Replacements in a nanobody against a Serratia RHS repeat-associated core domain-containing protein

Target, possibly one domain of the protein: MGCYLTPDPIGLAGGENPYAYVKNPLAWIDPLGLVPCPFKFSNNFETKLKKHAQDIYETSRKLGVPVAKGDKEGMKNFILSIVNDGSNLANPKFPWNTIESTSAYVKGKAVVLVNNSTNEILTFLHKDRISSFLQEAIK

Starting nanobody, numbered sequentially like the target: QVQLQESGGGLVQAGGSLRLSCAASGSISDVNYAGWYRQAPGKQREFVAISVGSSTKYAGSVKGRFTISRDNAKNTVYLQMNSLEPEDTAVYYCNVDYDETDYWGQGTQVTVSA

In silico complex, binder last:
Amino acid sequence: MGCYLTPDPIGLAGGENPYAYVKNPLAWIDPLGLVPCPFKFSNNFETKLKKHAQDIYETSRKLGVPVAKGDKEGMKNFILSIVNDGSNLANPKFPWNTIESTSAYVKGKAVVLVNNSTNEILTFLHKDRISSFLQEAIK
Amino acid sequence: QVQLQESGGGLVQAGGSLRLSCAASGSISDVNYAGWYRQAPGKQREFVAISVGSSTKYAGSVKGRFTISRDNAKNTVYLQMNSLEPEDTAVYYCNVDYDETDYWGQGTQVTVSA
């Protein structure tokens, strides 16, 4: 038995507003009895870790789970802990770059974006340093 | 660094049309999104239109009247504004998110007279 990727939860119900989202992620029922696909990092995610390392250190420290400087596996584990907790899901679907279905997970000041079609983790951002579009998307 | 320059604003009678342009100093084919916001005096900046990949979205107040488009070869984002109303009077700002950094133009004034 395989896994499933998140369907389009806010299709026509989301309308034309790019900030539309579904508040309760537990409303997504697996119609085939499958489990959700595991989250994964892209082959090039090391570049994102380098770019956002200071944000990862700051946000993890503020959450009481500091990641040591240079600890790439600790950074990845911190990010996974955020997306594997469904209560952190702030927006289950919004468009980003060429991706029609991106989800955003938020814990404290940490923001993680995920491609719903592949379950790839796209990037890590600090909540206070994101664009106006993302600010609205994660409200 | 990406620099954005808006043009095409001005004074127009109600019911008229304007086309705003936003020229970028770099390629816009790689942006995470491109969009337009506006700010009327004494009000907060508000969303107008956004282009993300093949999708477009509009504020309800402008849907059906405004059209966002991009010309990646010219590195330019457009906002076609039809059936303008006095309530559309504002400074219009071009906005792009390139490489997870938010860039804004200086704004262009649009004034719609009754």

All structures and binding outcomes described here were predicted by computation rather than measured.

Mutant 1. Y33D+S55H replaced a CDR1 tyrosine that lay against target W96, S131 and F133 and hydrogen-bonded to S131, and a CDR2 serine with no steady contact. This binder was predicted to hold the target far less well than the starting design and was dropped. No reliable pose emerged. A carboxylate may have suited the aromatic patch poorly, although the histidine could also have contributed.

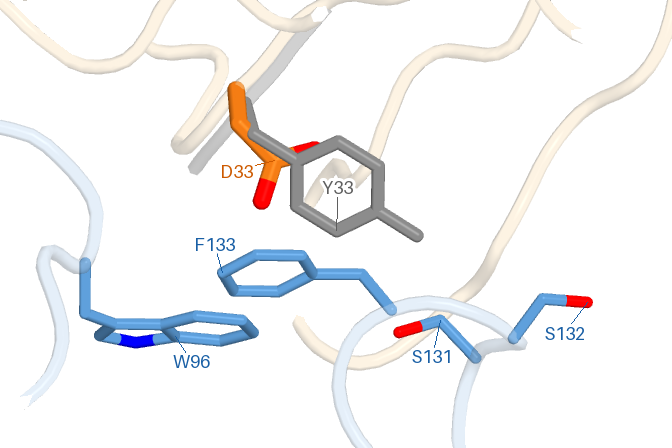
Y33D laid onto the earlier pose near target W96, S131 and F133, with the old side chain gray, the new one orange and target residues blue. In every panel, a dashed line is a polar contact in that particular model; the text goes by what most predictions agree on, which may be fewer bonds.

Mutant 2. Y33M+G53S replaced the same tyrosine and a CDR2 glycine that shared a backbone hydrogen bond with target N97. The variant showed far better predicted binding and became the best design so far. M33 rested on target W96, N97 and F133. S53 kept the backbone bond and added hydrogen bonds to target E100 and the T98 backbone. Binder D97 gained a bond to target S131, while binder N32 lost its bonds to target N97. Flexible nonpolar packing and an added hydroxyl may both have helped.

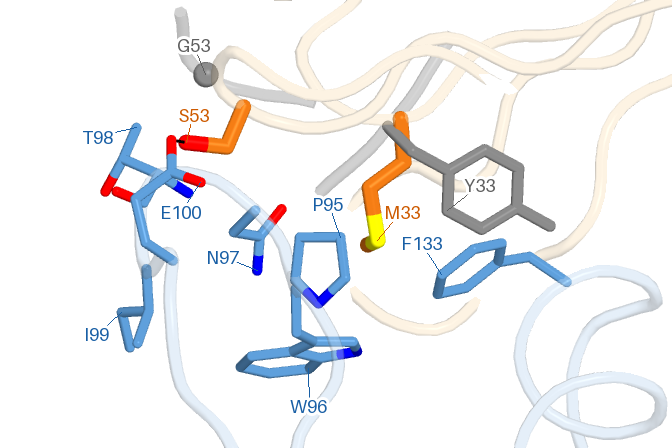
Y33M+G53S beside target W96, N97, T98, E100 and F133.

Mutant 3. I50D+S54E altered CDR2, where I50 touched target F133 and S54 hydrogen-bonded to target E100. The pair yielded a much looser binder in the model, with no dependable pose, and was discarded. Either acid could have been responsible, one by facing a nonpolar ring and the other by facing a like charge.

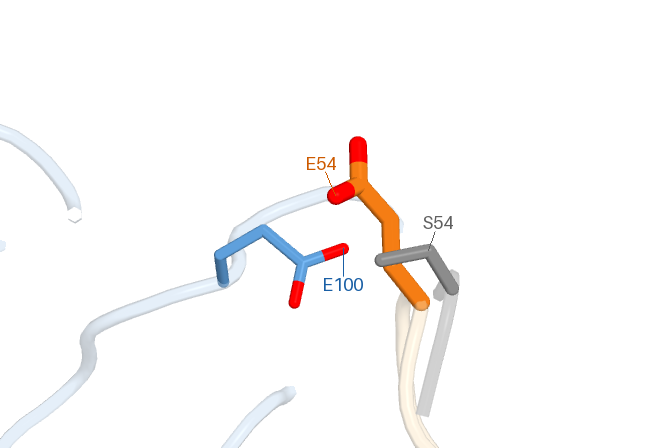
S54E laid onto the earlier pose near target E100.

Mutant 4. S54A+E100Q removed the S54 hydroxyl, bonded to target E100, and the charge of the binder's own E100 in CDR3. That glutamate formed salt bridges with target K48 and K51, hydrogen-bonded to H52 and T123, and touched L125. The model reported impaired binding relative to the best design so far, which was retained. A54 kept only its backbone bond, and Q100 only the H52 bond and L125 contact. The lost salt bridges and hydrogen bonds plausibly explained the decline.

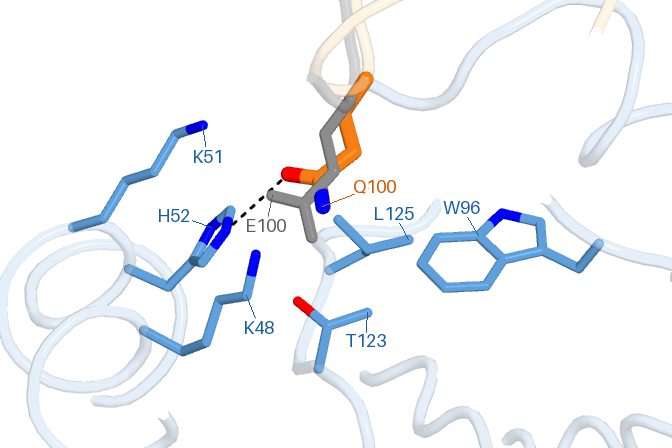
E100Q near target K48, K51, H52, T123 and L125.

Mutant 5. S53A+S55R replaced two CDR2 serines that hydrogen-bonded to target E100, with S53 also engaging target N97 and T98, and S55 touching P95. In the prediction it behaved about like the best design so far, which stayed in place. A53 kept the backbone bond to N97 and rested on target T98 and E100, while R55 touched only P95. Either the lost hydroxyl bonds were dispensable or the two replacements offset each other.

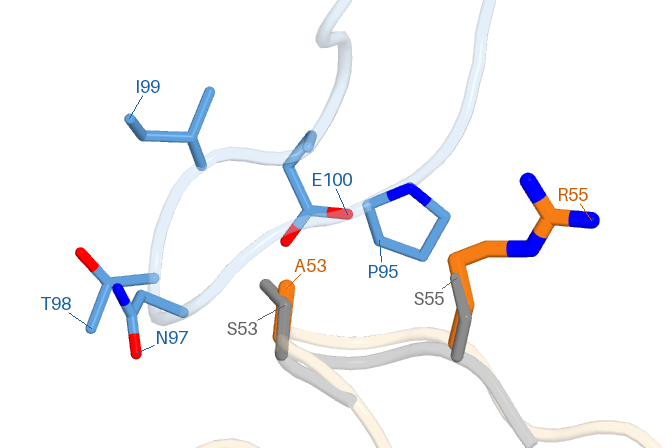
S53A+S55R beside target P95, N97, T98 and E100.

Mutant 6. S55G+D99N removed the serine contacting target P95 and E100 and neutralized a CDR3 aspartate held to target K51 by a salt bridge and a backbone hydrogen bond. Predicted binding dropped steeply, and the mutant was set aside. The model could not place it with confidence. Loss of the charge pair was a plausible cause, though glycine may also have loosened CDR2.

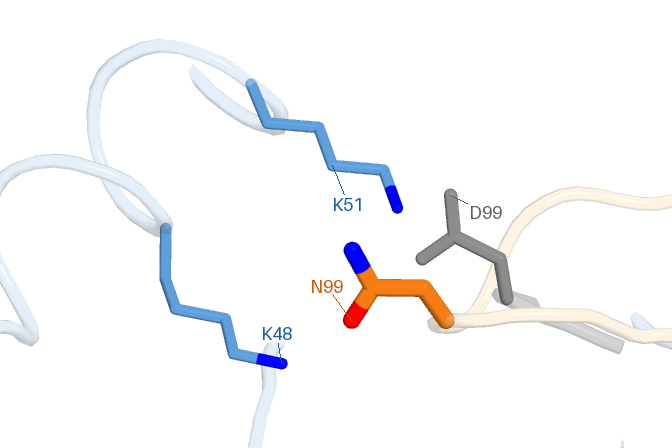
D99N near target K48 and K51.

Mutant 7. V52I+S53Y enlarged adjacent CDR2 residues: V52 sat against target P95, W96 and F133, and S53 bonded to target N97, T98 and E100. This binder was expected to grip the target far more weakly than the best design so far and was not kept. I52 retained the valine's partners, but Y53 merely leaned on T98 and E100, and binder S54 and S55 lost their bonds to target E100. Added bulk probably pushed the two loops out of hydrogen-bonding register.

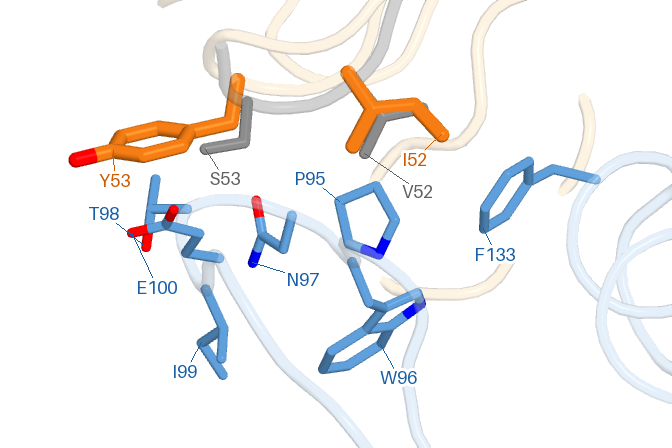
V52I+S53Y beside target P95, W96, T98, E100 and F133.

Mutant 8. V52M+D97V changed the same valine and a CDR3 aspartate that touched and hydrogen-bonded to target S131. The variant showed far poorer computed binding and was dropped. It had no reliable pose. Methionine may have fitted the valine's niche badly, and valine at 97 could not supply the aspartate's hydrogen bond.

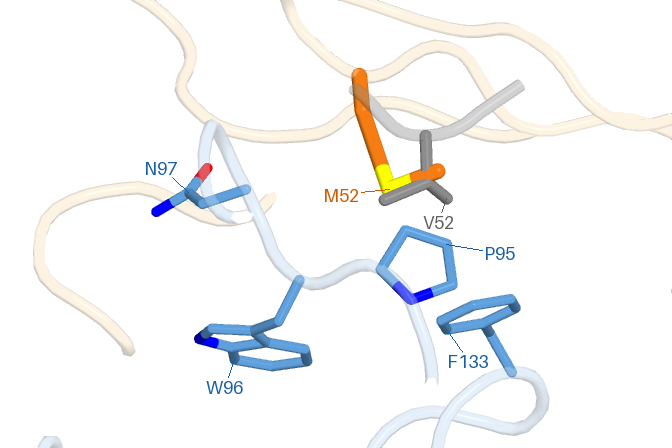
V52M near target P95, W96 and F133.

Mutant 9. V52Y+D102Q again replaced the valine on target P95, W96 and F133, along with a CDR3 aspartate that touched target S131 and hydrogen-bonded to S132. Together they yielded a far looser predicted binder, which was discarded. No convincing complex formed. The tyrosine ring may have crowded the site, or the neutral amide may have been a weaker partner for S132.

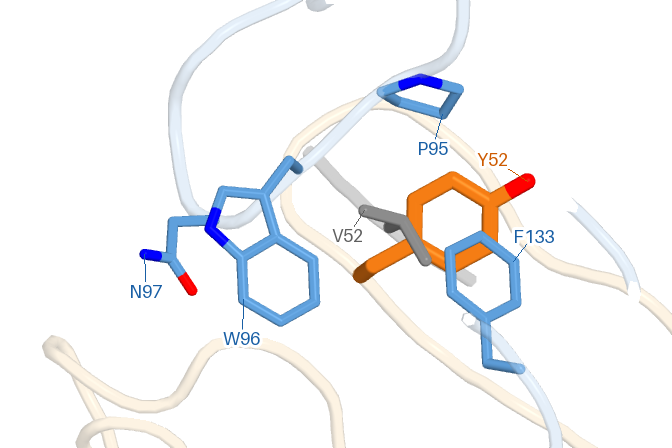
V52Y near target P95, W96 and F133.

Mutant 10. N32R+S54V replaced a CDR1 asparagine resting on target N97 and the serine bonded to target E100. The model indicated impaired binding, so the best design so far stood. Both new residues only grazed target E100, and binder S53 lost its backbone bond to N97. Framework Y37 and F47 reached target S132 and E136, which apparently did not compensate for the loosened hold on the N97 loop.

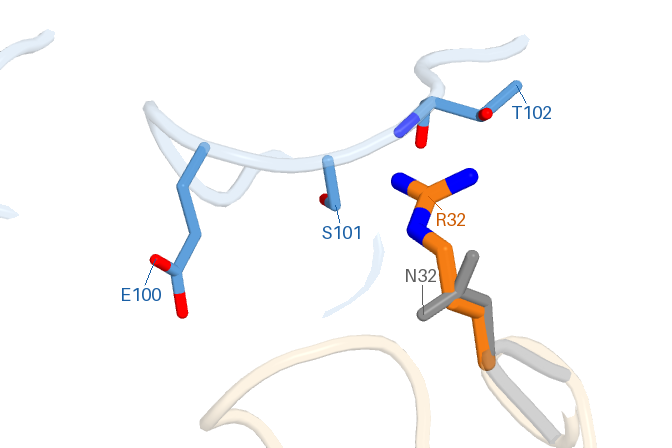
N32R near target E100, S101 and T102, with the old binder laid onto the new pose.

Mutant 11. T101E+D102E changed CDR3, where T101 had no steady contact and D102 engaged target S131 and S132. The variant behaved as an improved binder in the model and became the best design so far. E102 kept the aspartate's contacts, and E101 made no lasting ones. In CDR1, N32 regained its packing on target W96 and its bonds to N97, while M33 lost touch with both. Contacts at the replaced positions did not explain the gain.

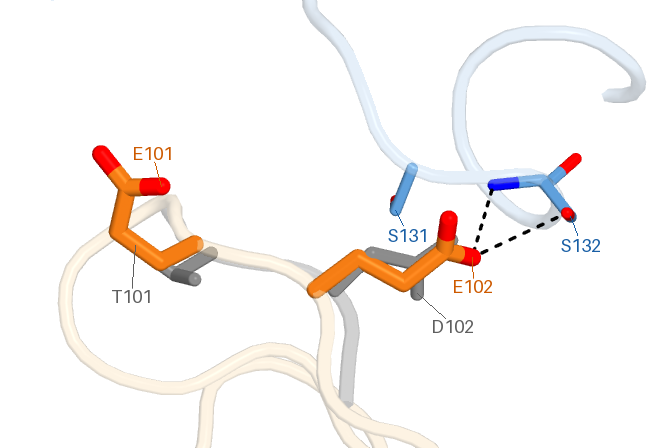
T101E+D102E near target S131 and S132.

Mutant 12. N32D+V52A charged the asparagine that touched target W96 and bonded to N97, and shortened the valine on target P95, W96 and F133. Computed binding fell sharply, and the mutant was not kept. Its pose was uncertain. Alanine may have left a nonpolar gap, while aspartate lacked the amide's hydrogen-bond donor.

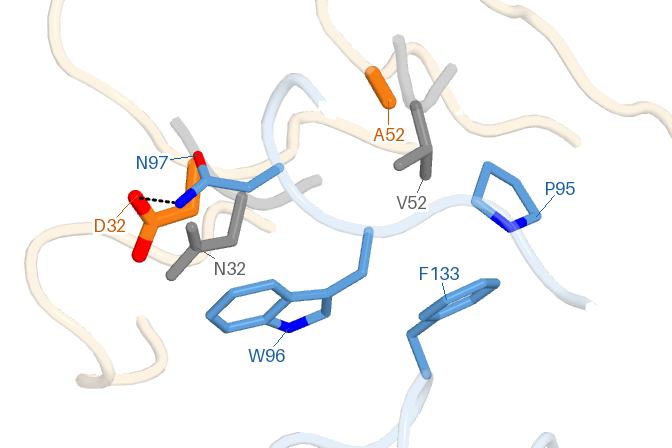
N32D+V52A near target P95, W96, N97 and F133.

Mutant 13. S55R+E100D replaced the serine contacting target P95 and E100, and the binder glutamate engaging target K48, K51, H52, T123 and L125. This binder was predicted to hold the target better than the best design so far and took its place. R55 stayed on P95 and formed a salt bridge with target E100. D100 kept all the glutamate's partners except K51, which binder E101 now bridged, and binder D99 added a salt bridge to K48. Better charge pairing probably helped, although neither replacement was tested alone.

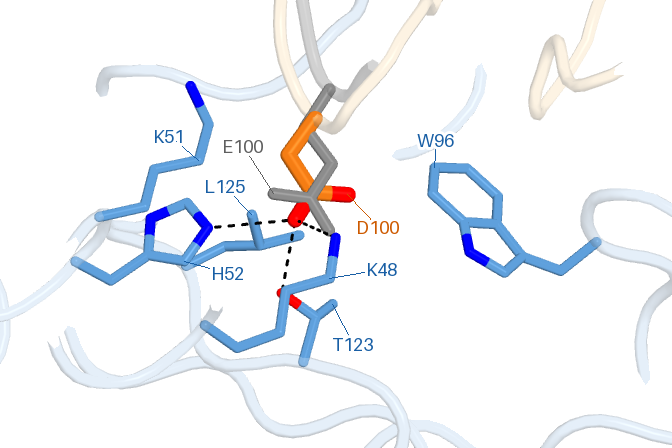
E100D among target K48, K51, H52, T123 and L125.

Mutant 14. V52E+D100E put an acid in place of the valine on target P95, W96 and F133, and lengthened the aspartate engaging target K48, H52, T123 and L125. The variant showed much poorer predicted binding, with no trustworthy pose, and was dropped. Since earlier designs had accommodated glutamate at 100, a charge against the nonpolar patch was the likelier cause.

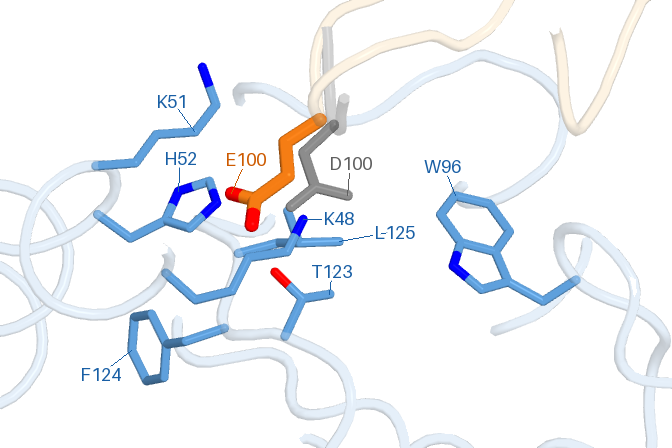
D100E laid onto the earlier pose near target K48, K51, H52, T123 and L125.

Mutant 15. V31K+M33L altered CDR1, where V31 made a backbone hydrogen bond with target N97 and M33 rested on F133. The pair yielded a far looser binder in the model and was discarded. The pose shifted: L33 still touched F133, joined by framework Y37 and F47, but K31 only brushed target I99 and E100, and binder D30 and N32 lost their backbone bonds to N97. Either replacement may have pulled CDR1 from its anchorage.

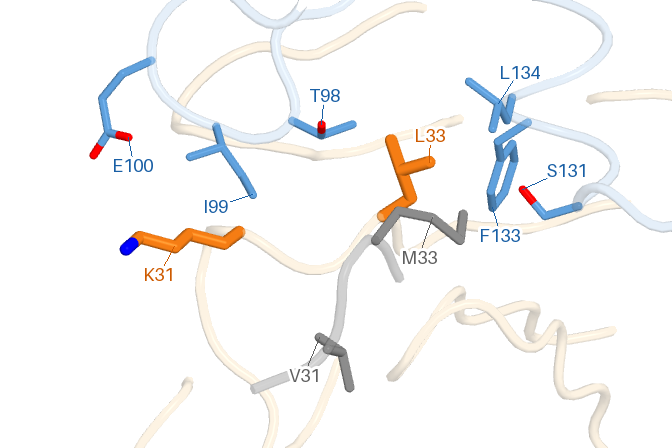
V31K+M33L near target I99, E100 and F133.

The best design overall was mutant 13, carrying Y33M+G53S+S55R+E100D+T101E+D102E. It had a confidently modelled interface and was predicted to bind far better than the starting nanobody.

Final sequence: QVQLQESGGGLVQAGGSLRLSCAASGSISDVNMAGWYRQAPGKQREFVAISVSSRTKYAGSVKGRFTISRDNAKNTVYLQMNSLEPEDTAVYYCNVDYDDEEYWGQGTQVTVSA

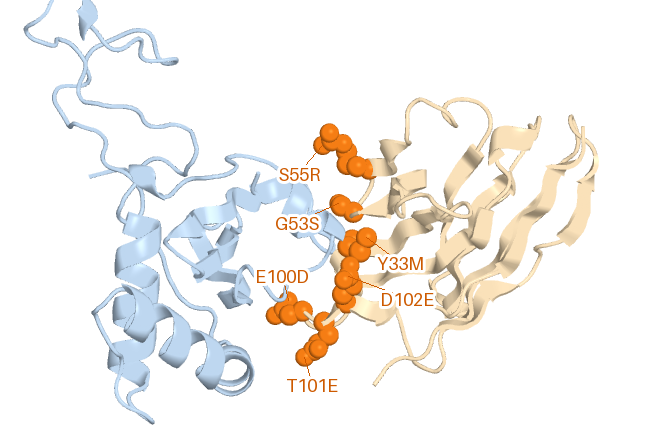
The final complex, with the target pale blue, the binder pale orange and side chains that differ from the start as orange spheres.

The predictions favored nonpolar binder residues on the target's P95, W96 and F133 patch: M33, I50 and V52. Every mutant that replaced V52 fared far worse, though each carried a second replacement. Along the target's N97 to E100 loop, they favored backbone hydrogen bonds from binder positions 30 to 32 and 53, with asparagine at 32, small residues such as serine at 53 and 54, and arginine at 55 facing target E100.

They also favored an acidic CDR3, with binder D99, D100 and E101 opposite target K48 and K51, and binder D97 and E102 hydrogen-bonded to target S131 and S132, respectively. As far as paired replacements could show, the changes to avoid were acids against the nonpolar patch, bulk or charge at 32 and 52 to 54, and neutralization of the CDR3 carboxylates.